# Side-chain swaps in a minibinder against a Musaceae auxin-responsive protein

A tryptophan projected from the N-terminal helix of the target, an auxin-responsive protein from Musaceae, and met both helices of a 63-residue starting minibinder. All structures and binding effects described here were computed, and none was measured.

Target sequence: MVSIRQIVQLKQVIRRWREQLSCKGLEVATAPAGYVPLCVGPERERFEVPVRFLKLPVFLELMKRAEEEYGFEQPGVLAIPCDPDFFRWVVDALRRNQASFGKLSFDELHDLFARH

Starting binder: MSEIRERARAYLFIMYFIARHRLARLADRIENEEFSEEEYEELLEEAISVLRRLRAIEEMLRQ

Backbone model:
Amino acid sequence: MVSIRQIVQLKQVIRRWREQLSCKGLEVATAPAGYVPLCVGPERERFEVPVRFLKLPVFLELMKRAEEEYGFEQPGVLAIPCDPDFFRWVVDALRRNQASFGKLSFDELHDLFARH
Amino acid sequence: MSEIRERARAYLFIMYFIARHRLARLADRIENEEFSEEEYEELLEEAISVLRRLRAIEEMLRQ
Repeated sequence: MVSIRQIVQLKQVIRRWREQLSCKGLEVATAPAGYVPLCVGPERERFEVPVRFLKLPVFLELMKRAEEEYGFEQPGVLAIPCDPDFFRWVVDALRRNQASFGKLSFDELHDLFARH
Repeated sequence: MSEIRERARAYLFIMYFIARHRLARLADRIENEEFSEEEYEELLEEAISVLRRLRAIEEMLRQ
């Protein structure tokens, strides 16, 4: 059974964690359940992307590029170094038909985008 | 070998990002909502589990 003391302790643990994030220069913004927030391109256009997309081949490449450019200890919302028009097209395509588009590589999707 | 390590690191980064966001959502709920004693117990267990996972992933990424 949870006591008032345990509730206070939980809130203190969470507050300490957030302070550690601020000391590392990280800011955390939230998105609805099942989604994560991302910023894309030099204008840092905000997107909310379904969590289920993050392990798809195109996102593996995008995440690799993000870590290479900015490191894993990025401040704030995760930044993706990608053309936002291409990114939007990819997300829209995945929402329409993940089965078909989800198996395509970054380069394959980029070729399709270039022809649309 | 280098390709395998790069792919594994990308998966760790994704897992780190997902876990960090999950904990941020949990923290927002704990600070802004009211819960029963049973619900707080579940939230405490989840928060500790996510924090442990975050620390483990951070250690792997720093190597």

Binder helix 1 supplied most of the interface. Besides target Trp17, it covered a hydrophobic surface that included Leu54, Leu60, Met63, Phe72 and Leu78. Each mutant was made from the best design so far, called the parent, and compared with it. Swaps were carried forward only where stated.

## H21N

Binder His21 lay against target Thr30, Ala31, Val36 and Pro37 and hydrogen-bonded to the Ala31 backbone. According to the structural model, H21N left binding essentially unaffected. Asn21 bonded to the backbone of target Tyr35 instead, which may have offset the lost ring contacts.

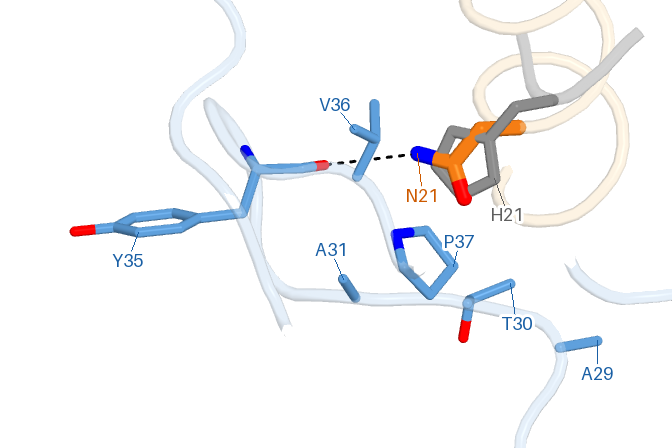
The H21N swap, with the old side chain in gray, the new one in orange, and target residues including Ala31, Tyr35 and Pro37 in blue. The close-ups each come from a single predicted structure, whose polar contacts are dashed; only those that persist from model to model count as bonds in the text.

## F17R and R20E

Binder Phe17 touched target Val36, Leu38 and Leu78, while Arg20 rested on target Trp17 and hydrogen-bonded to the backbone of Gln74 and Gly76. The predicted outcome of F17R with R20E was a large loss of binding. Neither new residue could be placed reliably. Putting a charge among hydrophobic residues and removing a hydrogen-bond donor were both plausible causes, which this mutant could not separate.

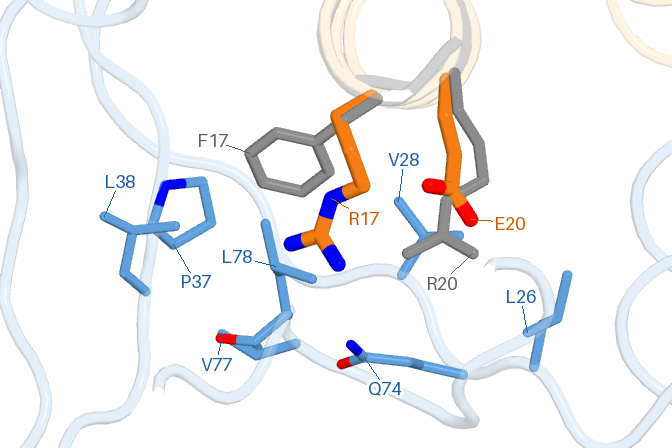
F17R and R20E laid onto the parent's pose, with target Leu38, Gln74 and Leu78.

## A10L

Binder Ala10 only grazed target Leu60. With A10L, the binder was predicted to grip the target better, and this mutant became the parent. Leu10 reached target Leu60, Met63 and Lys64. The larger side chain probably filled space over this largely nonpolar patch, outweighing the loss of a salt bridge between binder Glu6 and target Lys64.

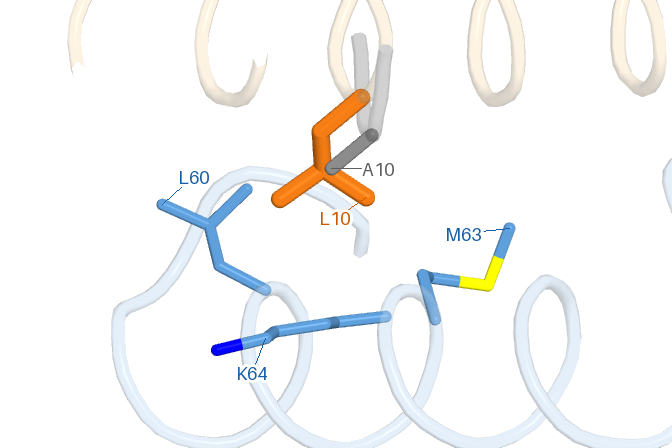
A10L beside target Leu60, Met63 and Lys64.

## E31S

Binder Glu31 formed a salt bridge with target Arg18. The E31S mutant was expected to bind about as tightly as the parent. Ser31 hydrogen-bonded to the same arginine, suggesting that the negative charge was dispensable.

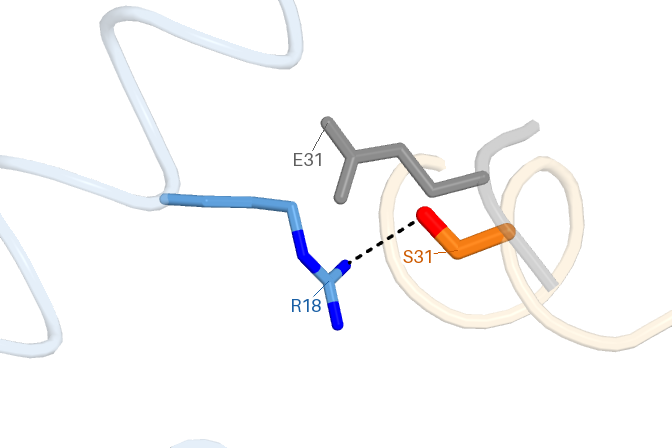
E31S beside target Arg18.

## R9H and F17W

Binder Arg9 formed a salt bridge with target Glu67, and Phe17 sat against target Val36, Leu38 and Leu78. In the model, R9H with F17W increased binding, and both swaps were carried forward.

His9 hydrogen-bonded to target Glu67, while the binder's new Trp17 contacted target Gln74, Val77 and Leu78. Binder Phe13 also gained target Ala66, and the salt bridge from binder Glu6 to target Lys64 returned. The broader indole ring may have suited the loop around Val77, but neither swap was tested alone, so the gain belonged to the pair.

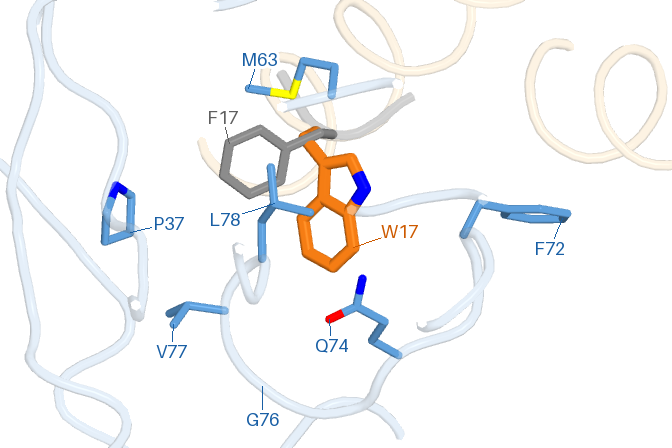
F17W with target Gln74, Val77 and Leu78.

## Y16R and R25M

Binder Tyr16 leaned on target Phe72, while Arg25 ran along target Thr30 and Ala33 and hydrogen-bonded to the Ala31 backbone. The computed result of Y16R with R25M was much weaker engagement. The model gave no dependable placement for either residue. Loss of the aromatic contact, of the backbone hydrogen bond, or of both could have been responsible.

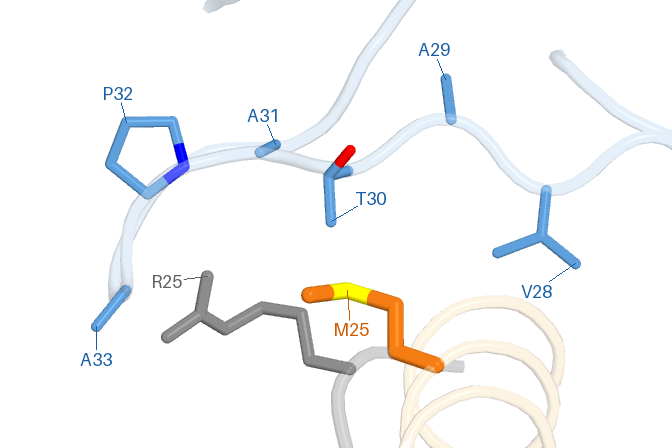
R25M with target Thr30, Ala31, Pro32 and Ala33.

## Y11L

Binder Tyr11 contacted target Lys55 and Leu60. With Y11L, the modelled grip on the target stayed about the same. Leu11 retained only the Lys55 contact, so the ring's reach to Leu60 appeared to add little.

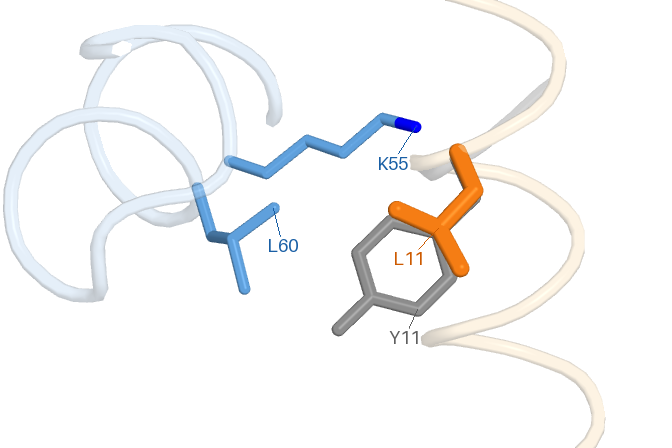
Y11L beside target Lys55 and Leu60.

## E31W

Binder Glu31, still paired with target Arg18, was swapped for tryptophan. The predicted affinity of this mutant was close to the parent's. Trp31 merely brushed target Lys11, Ile14 and Arg18. As with serine, the salt bridge seemed unnecessary, and the added bulk apparently found no snug site.

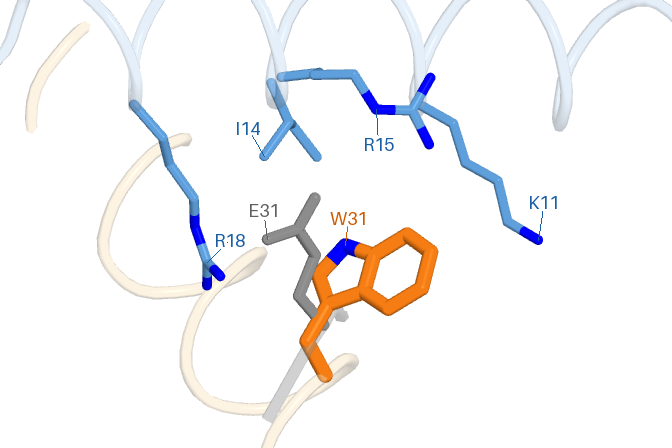
E31W with target Lys11, Ile14, Arg15 and Arg18.

## R20A

In this parent, binder Arg20 touched target Leu21 and hydrogen-bonded to the backbone of Gln74 and Gly76. According to the model, R20A sharply decreased binding.

Ala20 made only glancing contact with target Trp17, and binder Phe13, Ile14 and Trp17 lost contact with target Ala66, Lys55 and Gln74, respectively. Arginine can donate hydrogen bonds to backbone carbonyls from the end of a long side chain, and here it probably secured the target loop. Neither alanine nor the earlier glutamate could do so.

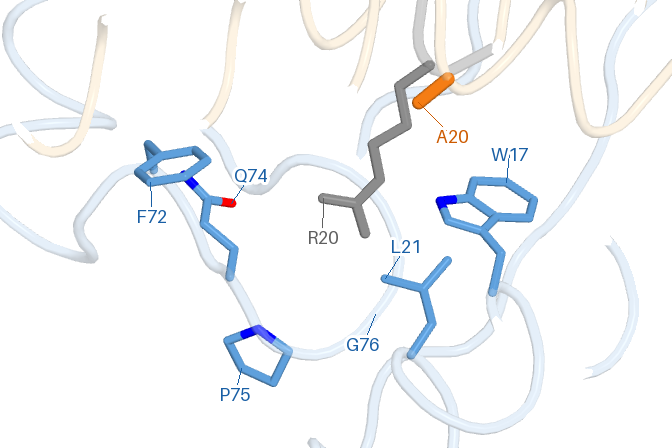
R20A with target Trp17, Leu21, Gln74 and Gly76.

## Y40E and E58Y

On binder helix 2, Tyr40 touched target Ile7 and Lys11, and Glu58 touched target Phe72. The predicted outcome of Y40E with E58Y was no appreciable change. Glu40 scarcely reached target Ile7, whereas Tyr58 lay against target Phe72 and Glu73 and hydrogen-bonded to the latter. Binder Arg62 lost its contacts with those same residues, so gains and losses may have cancelled.

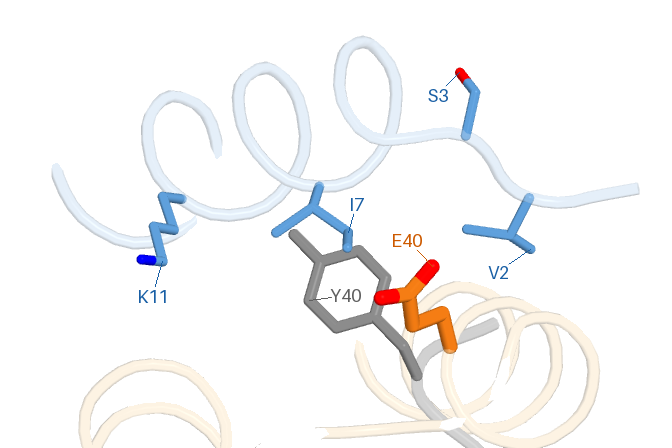
Y40E with target Val2, Ile7 and Lys11.

## I30L

Binder Ile30 rested against target Lys11. With I30L, the binder was expected to hold the target about as well as before. Leu30 met the same lysine through a backbone hydrogen bond, and the exact branching of the side chain seemed unimportant.

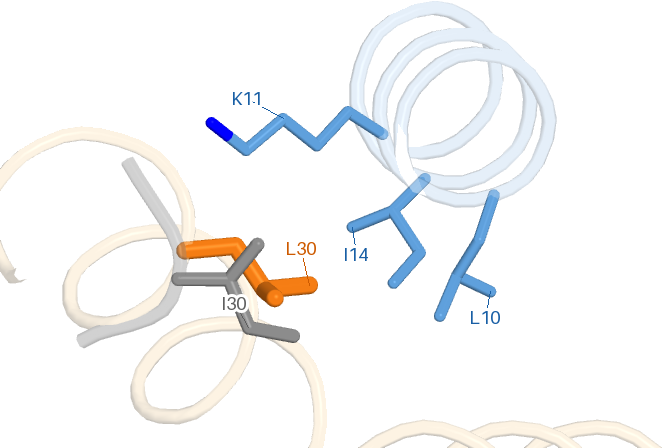
I30L beside target Leu10, Lys11 and Ile14.

## L23F

Binder Leu23 contacted target Trp17. The L23F mutant was computed to bind about as tightly as the parent. Phe23 kept that contact and added target Val13 and Ile14. The contacts did not explain why this wider coverage brought no gain.

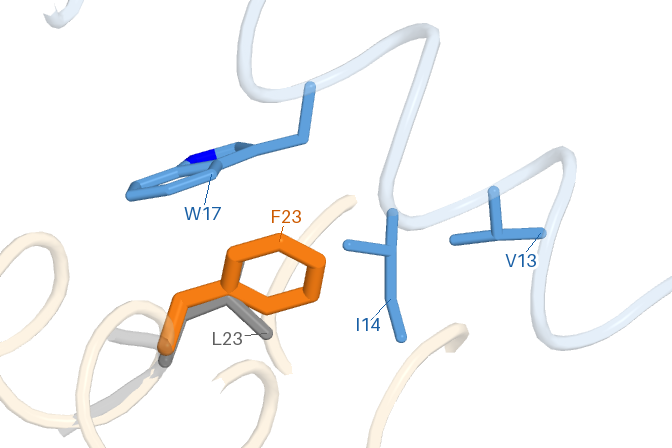
L23F beside target Val13, Ile14 and Trp17.

## A27S

Binder Ala27 lay just within reach of target Ile14 and Arg18. In the model, A27S left binding much as it was. Ser27 hydrogen-bonded to target Arg18 while binder Glu31 lost its salt bridge there, possibly an even trade of polar partners.

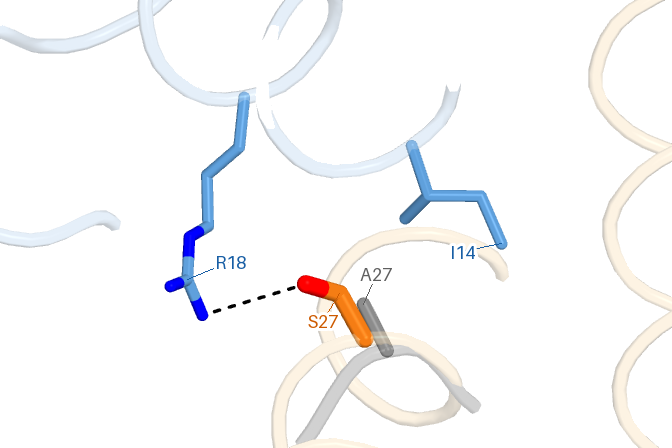
A27S beside target Ile14 and Arg18.

## A24M

Binder Ala24 touched target Trp17. The predicted effect of A24M on engagement was an improvement, and the mutant became the parent. Met24 kept the tryptophan contact and extended to target Arg18, Ala29 and Thr30, while neighbouring binder Arg25 gained target Pro32. The long, flexible side chain probably filled a gap between the target's helix and the loop that followed it.

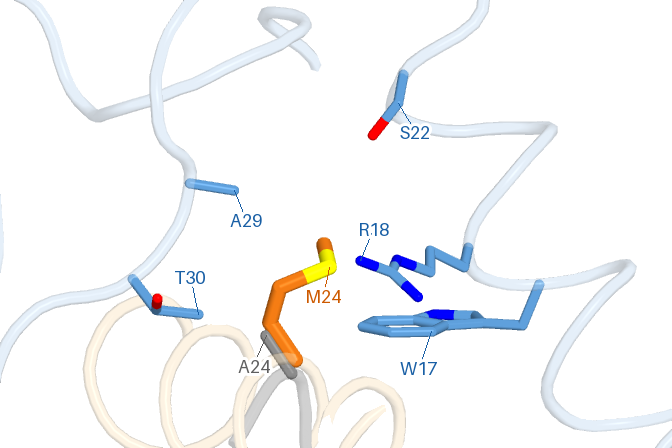
A24M with target Trp17, Arg18, Ala29 and Thr30.

## Y11D and A27V

Binder Tyr11 lay on target Lys55 and Leu60, and Ala27 skimmed target Ile14 and Arg18. With Y11D and A27V, the predicted grip was about the same. Asp11 kept only a faint contact with target Lys55, while Val27 settled against target Leu10 and Ile14. The swaps may have balanced, although the earlier single swaps suggested that both positions were simply tolerant.

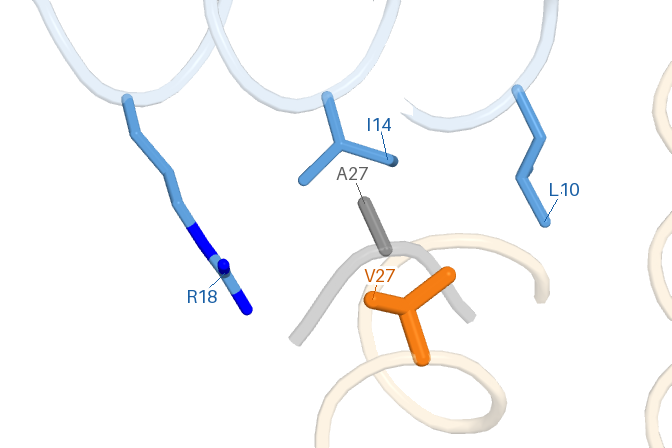
A27V with target Leu10, Ile14 and Arg18.

## F13W and L54T

Binder Phe13 was surrounded by target Met63, Ala66, Glu67, Phe72 and Leu78, and binder Leu54 touched target Trp17. The mutant carrying F13W and L54T was predicted to bind far less tightly than the parent.

Both new residues kept the same partners, and Trp13 added a hydrogen bond to the target Phe72 backbone, although binder Met24 lost target Ala29 and Thr30. The contacts gave no clear account of so large a loss. Crowding by the indole was one possibility, and threonine's smaller nonpolar surface and weaker preference for helices offered another.

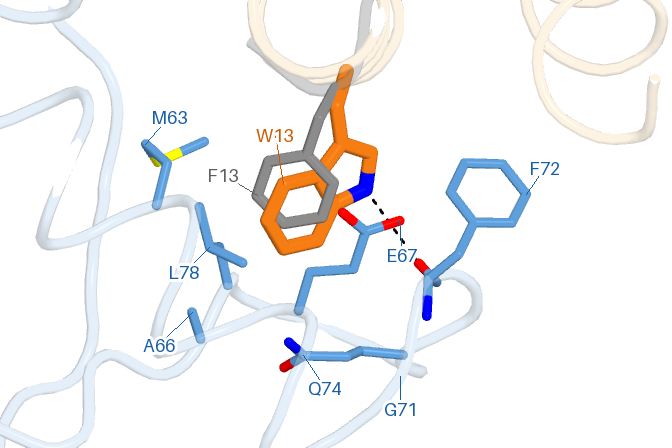
F13W with target Met63, Ala66, Glu67, Phe72 and Leu78.

## E6K and Y11D

Binder Glu6 formed a salt bridge with target Lys64, and Tyr11 contacted target Lys55 and Leu60. According to the model, E6K with Y11D had little effect on binding. Lys6 found no lasting partner, while Asp11 formed a salt bridge with target Lys55. The new ion pair may have replaced the old, or neither may have mattered much.

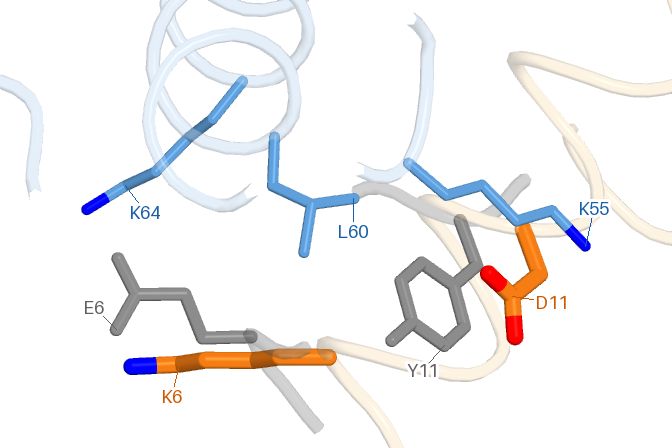
E6K and Y11D with target Lys55, Leu60 and Lys64.

## R9H, A10L, F17W and A24M combined

The best design overall was the parent established by A24M, which also carried R9H, A10L and F17W. It was predicted to bind far better than the starting binder, and its interface was modelled with confidence.

Final binder: MSEIRERAHLYLFIMYWIARHRLMRLADRIENEEFSEEEYEELLEEAISVLRRLRAIEEMLRQ

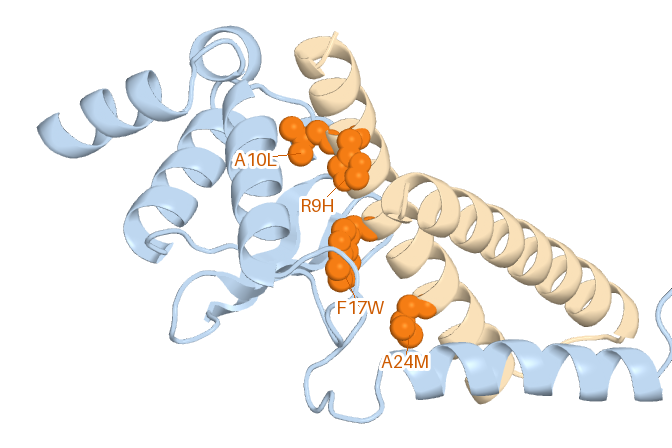
The whole final complex, with the target in pale blue, the binder in pale orange, and the side chains from R9H, A10L, F17W and A24M as orange spheres.

## What the predictions favored

The predictions favored a hydrophobic face on binder helix 1, held to the target's loops by hydrogen bonds to their backbone. The clearest requirement was arginine at binder position 20, reaching target Gln74 and Gly76. The gains traceable to single swaps came from replacing alanines with larger nonpolar residues: leucine at 10, against target Met63 and Lys64, and methionine at 24, between target Trp17 and Thr30. Histidine at 9 and tryptophan at 17 were favored as a pair.

The changes to avoid were the removal of binder Arg20, whether as R20A or as R20E with F17R, and the pairs Y16R with R25M and F13W with L54T. Because the pairs were not separated, the cautious choice was to keep binder Phe13, Tyr16, Arg25 and Leu54, along with an aromatic residue at 17.

Binder positions 6, 11, 21, 23, 27, 30, 31, 40 and 58 accepted the swaps tried, some only tested in pairs, without a clear change in predicted binding. Extra bulk at 23 or 31 and rearranged peripheral salt bridges brought no predicted benefit, so size appeared to help only where the target left a space to fill.